The target was a globin from Xanthomonadales.

Target sequence: MSDPYSDLQQSYGRCLRGKGFIERFYEVFMASNTEVAAMFARTDFQKQRLALRRGISVAIFHAAGSSVVKRSMEQMAAVHSQGGRCPVAPHLYPYWIDSLITVIAETDEQADEALLTRWREAMDVAIGTFVQGYRTVQ

Starting minibinder: QISRKDVVRAFKEEYLKSKSYNDLVKRAEKLVEKFHKLEEEAGEEEGGADDFNSPEAVILELLAKAAQFPPGEMSEELEKMLQ

Folding the sequences together gives this model.
Amino acid sequence: MSDPYSDLQQSYGRCLRGKGFIERFYEVFMASNTEVAAMFARTDFQKQRLALRRGISVAIFHAAGSSVVKRSMEQMAAVHSQGGRCPVAPHLYPYWIDSLITVIAETDEQADEALLTRWREAMDVAIGTFVQGYRTVQ
Amino acid sequence: QISRKDVVRAFKEEYLKSKSYNDLVKRAEKLVEKFHKLEEEAGEEEGGADDFNSPEAVILELLAKAAQFPPGEMSEELEKMLQ
């Protein structure tokens, strides 16, 4: 049986029940790099919070190899590509993942080093897809 | 044509039949495929990455929420979260 990453799903659910998880992520992410802060200077954060919440779920299922997210991954890669509606330069993804892991560690009282390592592994799969598609997906 | 409400209803039916989270995920994969075929048959355009009401997007949201509850019976807590 493939690893469904059910532990990450449960960790993510614990984070979401802790109020302000997504908001805290954006605080950490924007503070991590001035280029990131500039990207969000005029952002509608209600929409952005929904997009991130979905994007994290997509990444977990993608890492698990689930076909439930095949279309979503293709669409997100196109959106974040160089010619996409919301491009994300590849050099920014390290700040994104570091910020996410920081906030998970702050929020999920059950997360240990092993769980955080699994989080990084799963997110790296999705980031790899986005970086690979940055210049080729329009 | 396919509304968020229809997708939620279909997902709840699969959730109540499921014996484990892994079983639910497999059922959800088939449900997504079913809705994709219905979209194709109706001539509907594929939704973009920001379409949070597409069947796939709704099912993903529900799968993330369902990870917190054992399948079999819809808990009161899960029902609240699905609203």
């Amino acid at each position: 049986m493939s690893d469904p990453y059910s532990d990450l799903q449960q960790s993510y659910g614990r984070c979401l029940r802790g109020k302000g998880f997504i908001e805290r992520f954006y605080e950490v992410f924007m503070a991590s790099n001035t280029e990131v802060a500039a990207m969000f200077a005029r952002t509608d954060f209600q929409k952005q919070r929904l997009a991130l919440r979905r994007g994290i779920s997509v990444a977990i299922f993608h890492a698990a190899g689930s076909s439930v997210v095949k279309r979503s991954m293709e669409q997100m890669a196109a959106v974040h590509s160089q010619g996409g509606r919301c491009p994300v330069a590849p050099h920014l993804y390290p700040y994104w993942i570091d910020s996410l892991i920081t906030v998970i560690a702050e929020t999920d009282e059950q997360a240990d080093e092993a769980l955080l390592t699994r989080w990084r592994e799963a997110m790296d799969v999705a980031i790899g897809t986005f970086v690979q598609g940055y210049r080729t997906v329009q | 044509q396919i509304s968020r409400k229809d997708v939620v209803r279909a997902f709840k039916e699969e959730y109540l039949k499921s014996k484990s989270y892994n079983d639910l995920v497999k059922r959800a994969e088939k449900l997504v495929e079913k809705f994709h075929k219905l979209e194709e048959e109706a001539g509907e355009e594929e939704g973009g990455a920001d379409d949070f009401n597409s069947p796939e997007a709704v099912i993903l949201e529900l799968l993330a929420k369902a990870a917190q509850f054992p399948p079999g019976e819809m808990s009161e807590e899960l029902e609240k979260m699905l609203q």

All structures and outcomes were computed rather than measured, with each effect judged by comparing predicted interfaces.

The first candidate changed the binder's Gln68→Phe, in helix 3. The glutamine had hydrogen-bonded to the target's Arg17 and to the backbone of Gln9 and Gln10, while resting against Gly13. The candidate scored level with the starting design, which remained the template, the best design so far and the basis for further changes. Phenylalanine lay along target Arg14 and Arg17, and new salt bridges formed elsewhere, perhaps offsetting the lost hydrogen bonds.

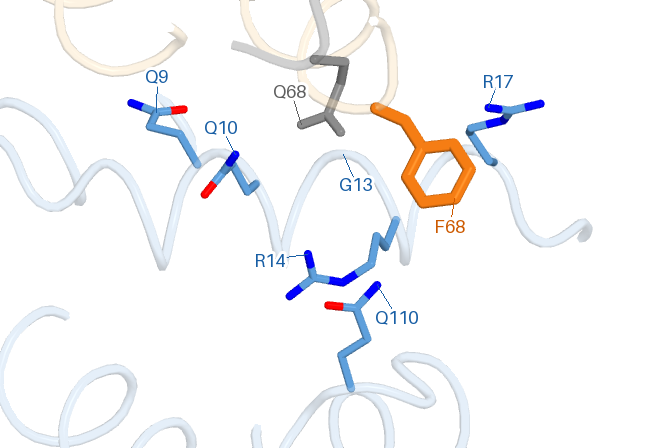
Gln68→Phe, with the old side chain in gray, the new one in orange and target residues, including Gln9, Arg14 and Arg17, in blue. Throughout, dashed lines are the polar contacts of just the one model drawn; the discussion ignores those that don't recur across predictions.

Ala49→Ile altered the binder loop between helices 2 and 3, where alanine had touched target Gln75 and made a backbone hydrogen bond to Arg54. Predicted affinity increased, and this candidate became the template. Isoleucine reached the target's Arg54, Ser72 and Met76, and its backbone bonded to both Arg54 and Gln75. The larger hydrophobic group probably filled space that a methyl could not, steadying the loop.

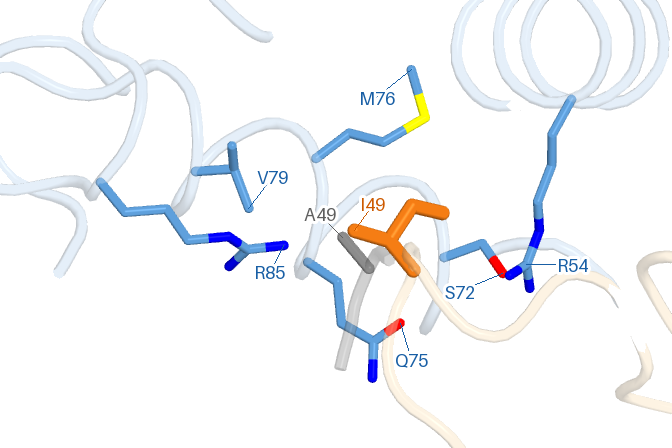
Ala49→Ile beside target Arg54, Ser72, Gln75 and Met76.

Ile49→Ser then replaced the side chain that lay against target Arg54, Ser72 and Met76. This candidate scored below the template, so isoleucine stayed. Serine kept the backbone bond to Arg54 and added a hydrogen bond to target Arg85, but gave up the packing. A small polar group was apparently a poor exchange for buried nonpolar surface.

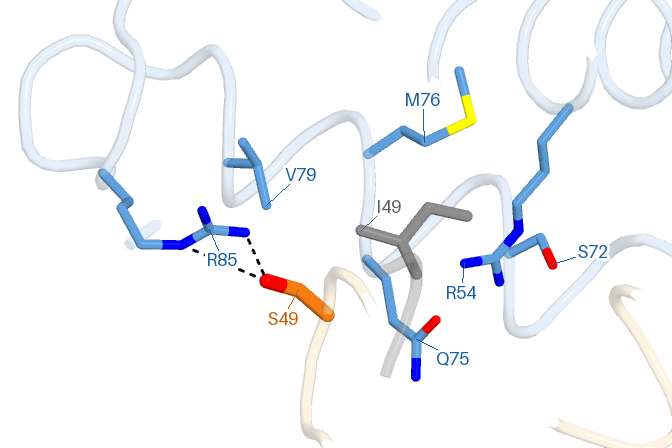
Ile49→Ser with target Arg54, Ser72, Met76 and Arg85.

Next door in the loop, Gly48→Glu replaced a residue whose backbone had bonded to target Arg54. Predicted affinity was essentially unchanged, and glycine was retained. The glutamate only grazed target Gln75 and formed no salt bridge, which may explain why the added charge brought no benefit.

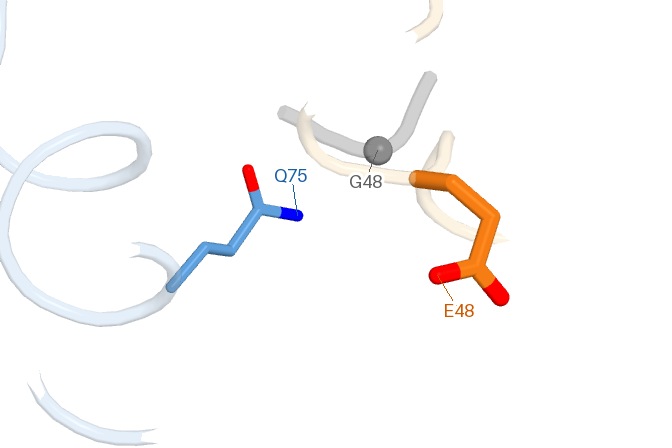
Gly48→Glu near target Gln75.

Phe52→Val removed from the binder loop an aromatic ring that had rested on target Leu50, Ala51 and Arg54. The candidate scored on a par with the template and was set aside. Valine made no lasting contact with the target, suggesting that the ring contributed less than its position at the interface implied.

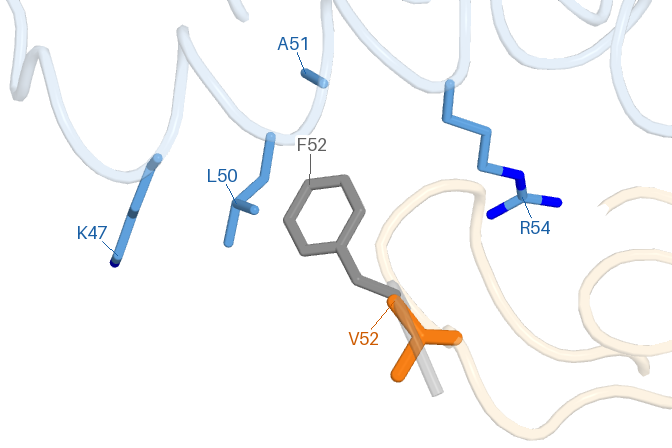
Phe52→Val opposite target Lys47, Leu50, Ala51 and Arg54.

One candidate combined Ala42→Glu, Ile49→Glu, Phe52→Glu and Gln68→Glu. Ala42, in helix 2, had no regular partner. Ile49 had touched target Arg54, Ser72 and Met76; Phe52 had covered target Leu50, Ala51 and Arg54; and Gln68 had met target Gln10, Gly13 and Arg14. Predicted affinity decreased, and none of the changes was kept. Glu49 and Glu68 formed salt bridges with target Arg85 and Arg17, respectively, while Glu52 brushed target Leu50 and Glu42 remained unengaged. Losing the isoleucine was a plausible cause, given the serine result, but the effects could not be separated.

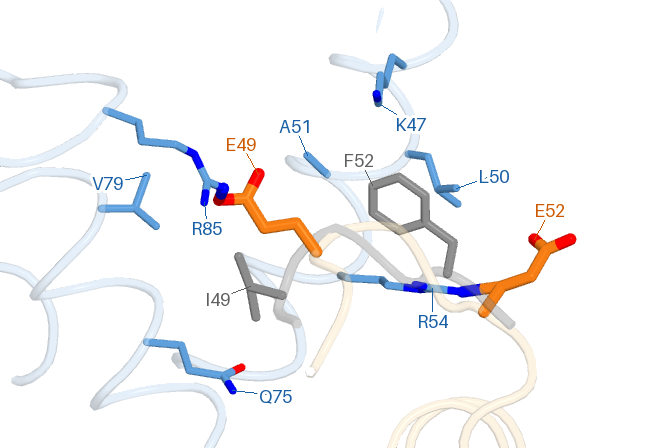
Ile49→Glu and Phe52→Glu among target Leu50, Arg54, Val79 and Arg85.

In helix 3, Ala64→Leu enlarged a residue that sat against target Tyr12. The candidate scored above the template and took its place. Leucine touched target Gln9 as well as Tyr12, and the backbone of binder Ala67 gained a hydrogen bond to target Gln10. The longer nonpolar side chain probably closed a gap between the two helices.

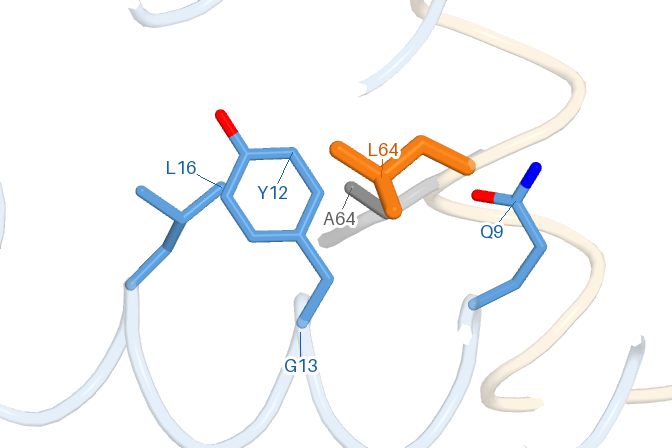
Ala64→Leu facing target Gln9, Tyr12, Gly13 and Leu16.

Ala57→Asp, in the same helix, put an acid where alanine had only just reached target Arg54. Predicted affinity held steady, and the template stood. Aspartate formed a salt bridge with that arginine, but binder Ile49 traded its contacts with target Ser72 and Met76 for one with Val79 and lost its backbone bond to Gln75. The gains and losses may have cancelled.

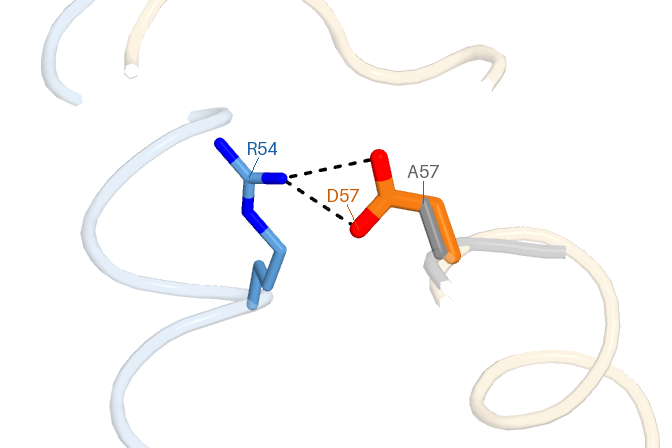
Ala57→Asp next to target Arg54.

Gly47→Glu added a side chain to a loop residue that had bonded to target Gln75 through its backbone. The candidate scored about the same as the template and was not adopted. Glutamate made the same bond and no other contact, consistent with an interaction that depended on the main chain alone.

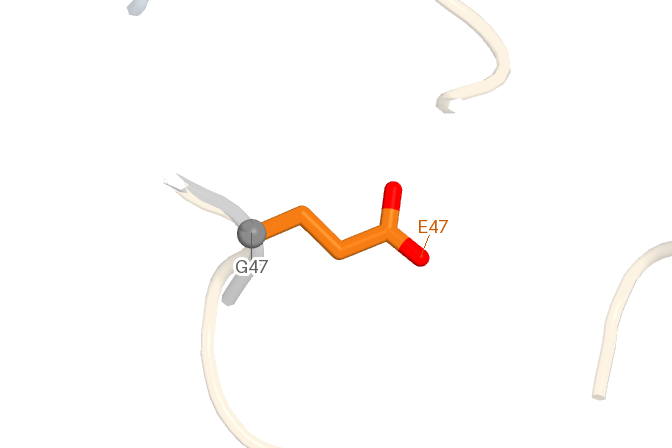
Gly47→Glu, with no target residue near enough to be drawn.

Asp51→Glu lengthened a loop residue whose backbone had bonded to target Arg54. The result was a decrease in predicted affinity, and aspartate was kept. Glutamate preserved the bond and also leaned on the arginine, yet binder Gly47 and Ile49 lost their backbone bonds to target Gln75 and Arg54, respectively. Even with the charge conserved, an extra methylene seemed enough to disturb the seating of the loop.

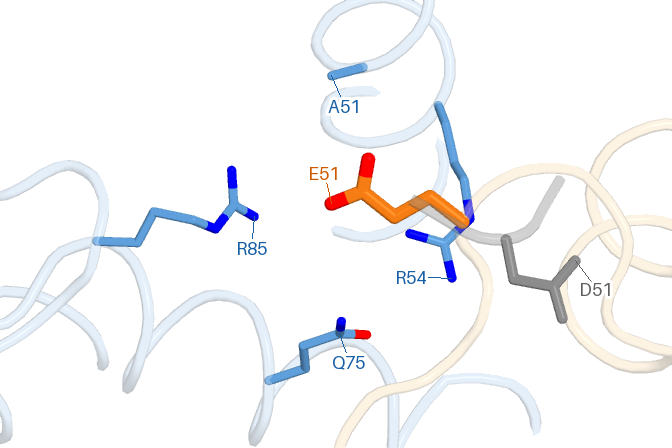
Asp51→Glu with target Ala51, Arg54, Gln75 and Arg85.

In helix 2, Asn22→Met replaced a polar residue in glancing contact with target Pro4. Scoring above its parent, this candidate became the new template. Methionine lay against target Ser2 and Pro4. Nearby, binder Tyr21 gained contacts with target Pro4 and Gln9, and binder Val25 with target Met1. A flexible hydrophobic side chain probably suited the proline ring better than an amide did, helping the target's N-terminus settle against the helix.

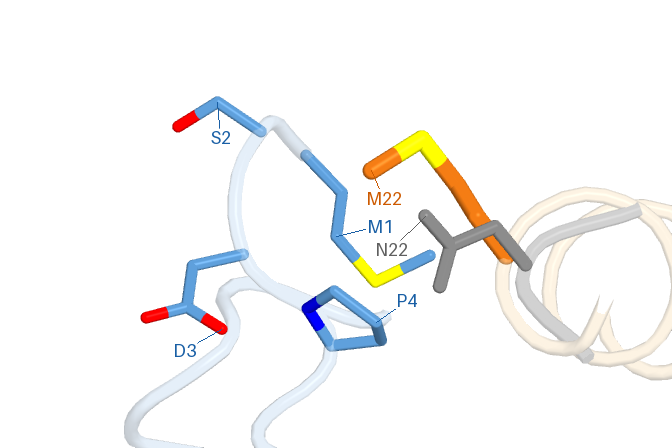
Asn22→Met alongside target Met1, Ser2, Asp3 and Pro4.

Lys12→Arg changed a helix 1 residue that had no sustained contact with the target. Predicted affinity stayed much as it was, and so lysine remained. Arginine found no partner either, as might be expected of a like-charged substitution outside the interface.

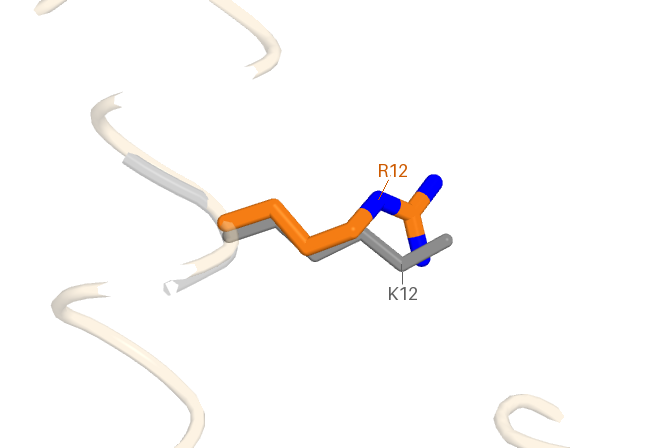
Lys12→Arg, with no target residue within drawing distance.

Tyr21→Lys exchanged the helix 2 ring that had spanned target Pro4, Ser6 and Gln9. The candidate scored far below the template and was discarded. Lysine merely skimmed target Gln10. Binder Met22 also lost target Pro4, and binder Val25 lost target Met1 and Phe61. The broad aromatic face appeared to support a whole cluster of contacts that a slender, charged chain could not maintain.

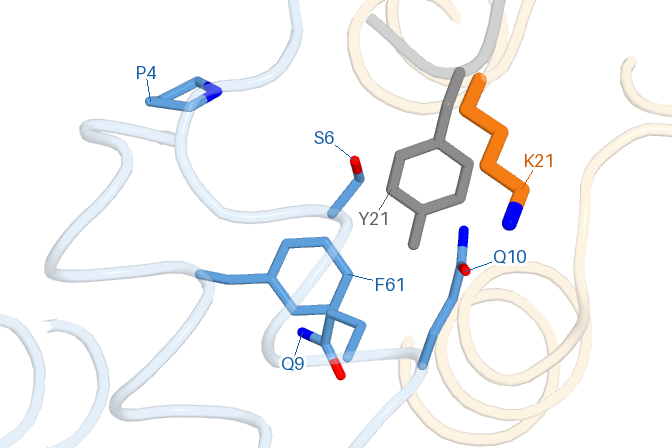
Tyr21→Lys near target Pro4, Ser6, Gln9, Gln10 and Phe61.

Another candidate carried Met22→Ile, Gly48→Asp, Glu56→Val and Ala57→Asp. Met22 had touched target Ser2 and Pro4, while Glu56, in helix 3, had met target Val68 and hydrogen-bonded to Ser72. Gly48 and Ala57 had both been in faint contact with target Arg54, the glycine with Gln75 too. Predicted affinity increased, and all four changes entered the template.

Ile22 extended its position's contacts to target Met1, whereas Val56 only brushed target Val68 and Ser72. Binder Asp48, Asp57 and Glu61 formed salt bridges with target Arg85, Arg54 and Arg53, respectively, as those from binder Glu39 and Glu46 to target Arg71 disappeared. Better charge pairing or closer N-terminal packing could have been responsible. No single change could be credited, and Ala57→Asp alone had been neutral in an earlier template.

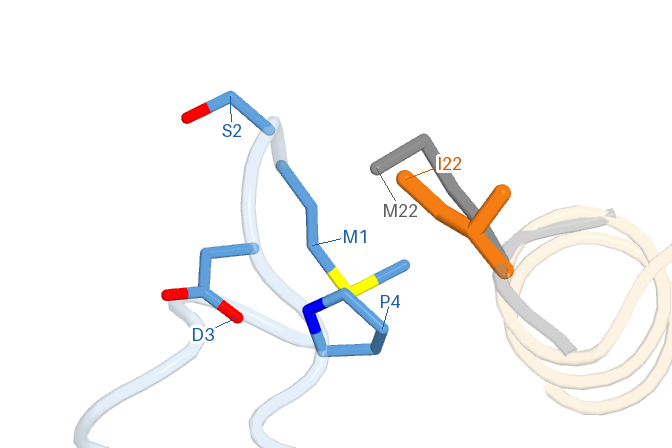
Met22→Ile beside target Met1, Ser2, Asp3 and Pro4.

Val25→Ala and Glu29→Ile in helix 2 were then combined with Asp57→Glu and Leu63→Val in helix 3. Val25 and Leu63 had both pressed against target Phe61, with Val25 also reaching Met1. Glu29 had hydrogen-bonded to target Ser66 and the Ser67 backbone and touched Val68, and Asp57 had paired with target Arg54. The candidate scored below the template, which was retained. The binder shifted on the target, and Ala25 and Val63 made no regular contact. Ile29 kept only target Val68, and Glu57 bonded to target Ser72 in place of Arg54. Reduced cover for Phe61 and the lost polar interactions were both plausible causes, though neither was isolated.

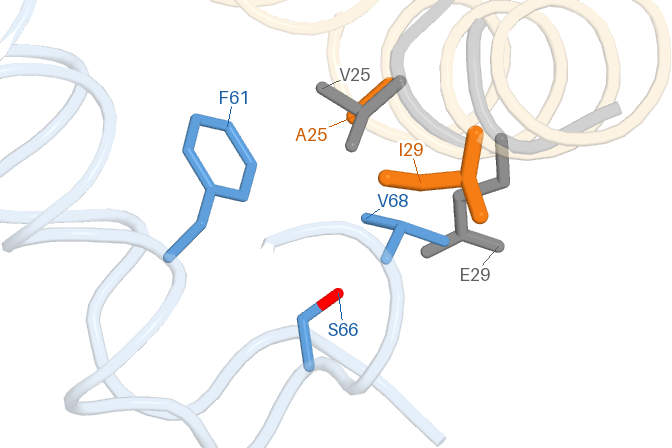
Glu29→Ile and Val25→Ala with target Phe61, Ser66 and Val68, the old binder superimposed on the new pose.

Leu63→Phe enlarged a helix 3 residue that rested on target Phe61. There was no appreciable change in predicted affinity, and leucine stayed. The new ring met the same partner and no other, while some contacts elsewhere lapsed. Leucine apparently already supplied enough nonpolar surface here.

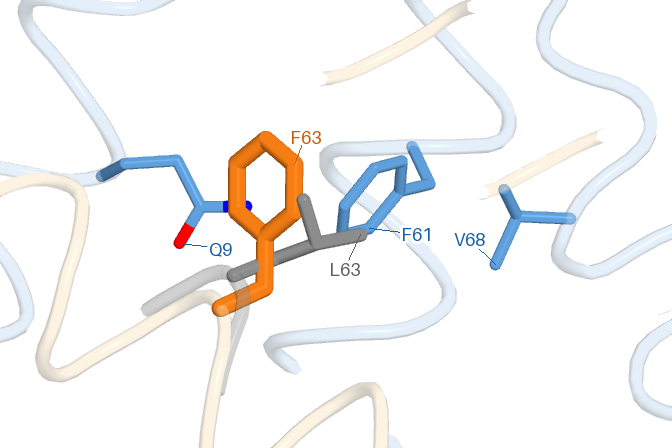
Leu63→Phe among target Gln9, Phe61 and Val68.

Asp50→Thr neutralized a loop residue that had formed salt bridges with target Lys47 and Arg85. The candidate scored roughly even with the template and was not carried forward. Threonine made only marginal contact with either, and binder Phe52 lost touch with Lys47. These bridges may have offered little net benefit, as is common where water competes for charged groups.

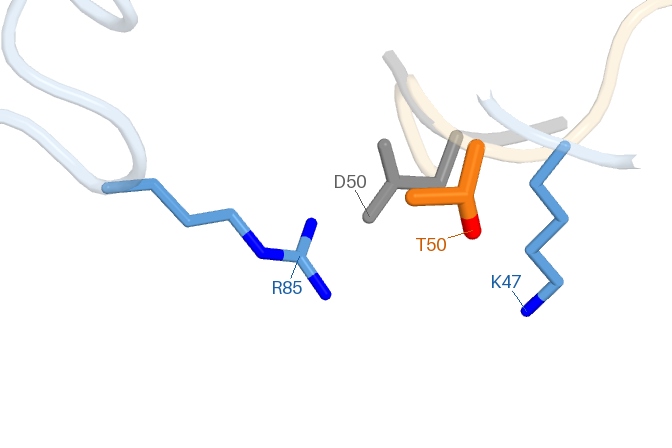
Asp50→Thr near target Lys47 and Arg85.

The best design overall was the template produced by Met22→Ile, Gly48→Asp, Glu56→Val and Ala57→Asp, which also inherited Ala49→Ile and Ala64→Leu. It scored far above the starting design, and its interface was predicted with confidence.

Final minibinder: QISRKDVVRAFKEEYLKSKSYIDLVKRAEKLVEKFHKLEEEAGEEEGDIDDFNSPVDVILELLLKAAQFPPGEMSEELEKMLQ

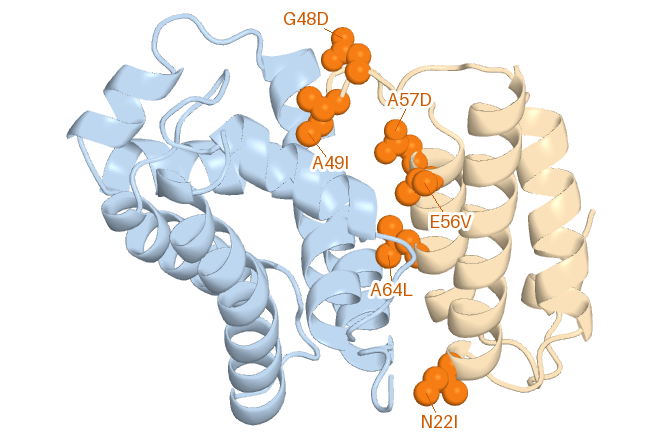
The whole final complex, with the target in pale blue, the binder in pale orange and side chains that differ from the start as orange spheres.

The predictions favored a binder with substantial nonpolar side chains along the target's N-terminal region: an aromatic tyrosine at binder position 21, methionine or isoleucine at 22, and leucine at 64 against target Gln9 and Tyr12. In the binder loop they favored isoleucine at 49, near target Met76 and Val79, and the shorter acid, aspartate, at 51. Support was less direct, coming from combined changes, for Val25 and a leucine or phenylalanine at 63 around target Phe61, for Glu29 beside target Ser66, and for Asp48 and Asp57 facing target Arg85 and Arg54. Binder positions 12, 47, 50, 52 and 68 each tolerated the single change tried there.

The predictions weighed most heavily against lysine at 21, and also against serine at 49, glutamate at 51 and the combination that trimmed the side chains around target Phe61. Despite the target's many arginines, they gave no reward for adding glutamates indiscriminately. Added acids featured in a higher-scoring design only when the hydrophobic contacts at binder positions 21, 22, 49 and 64 were also in place.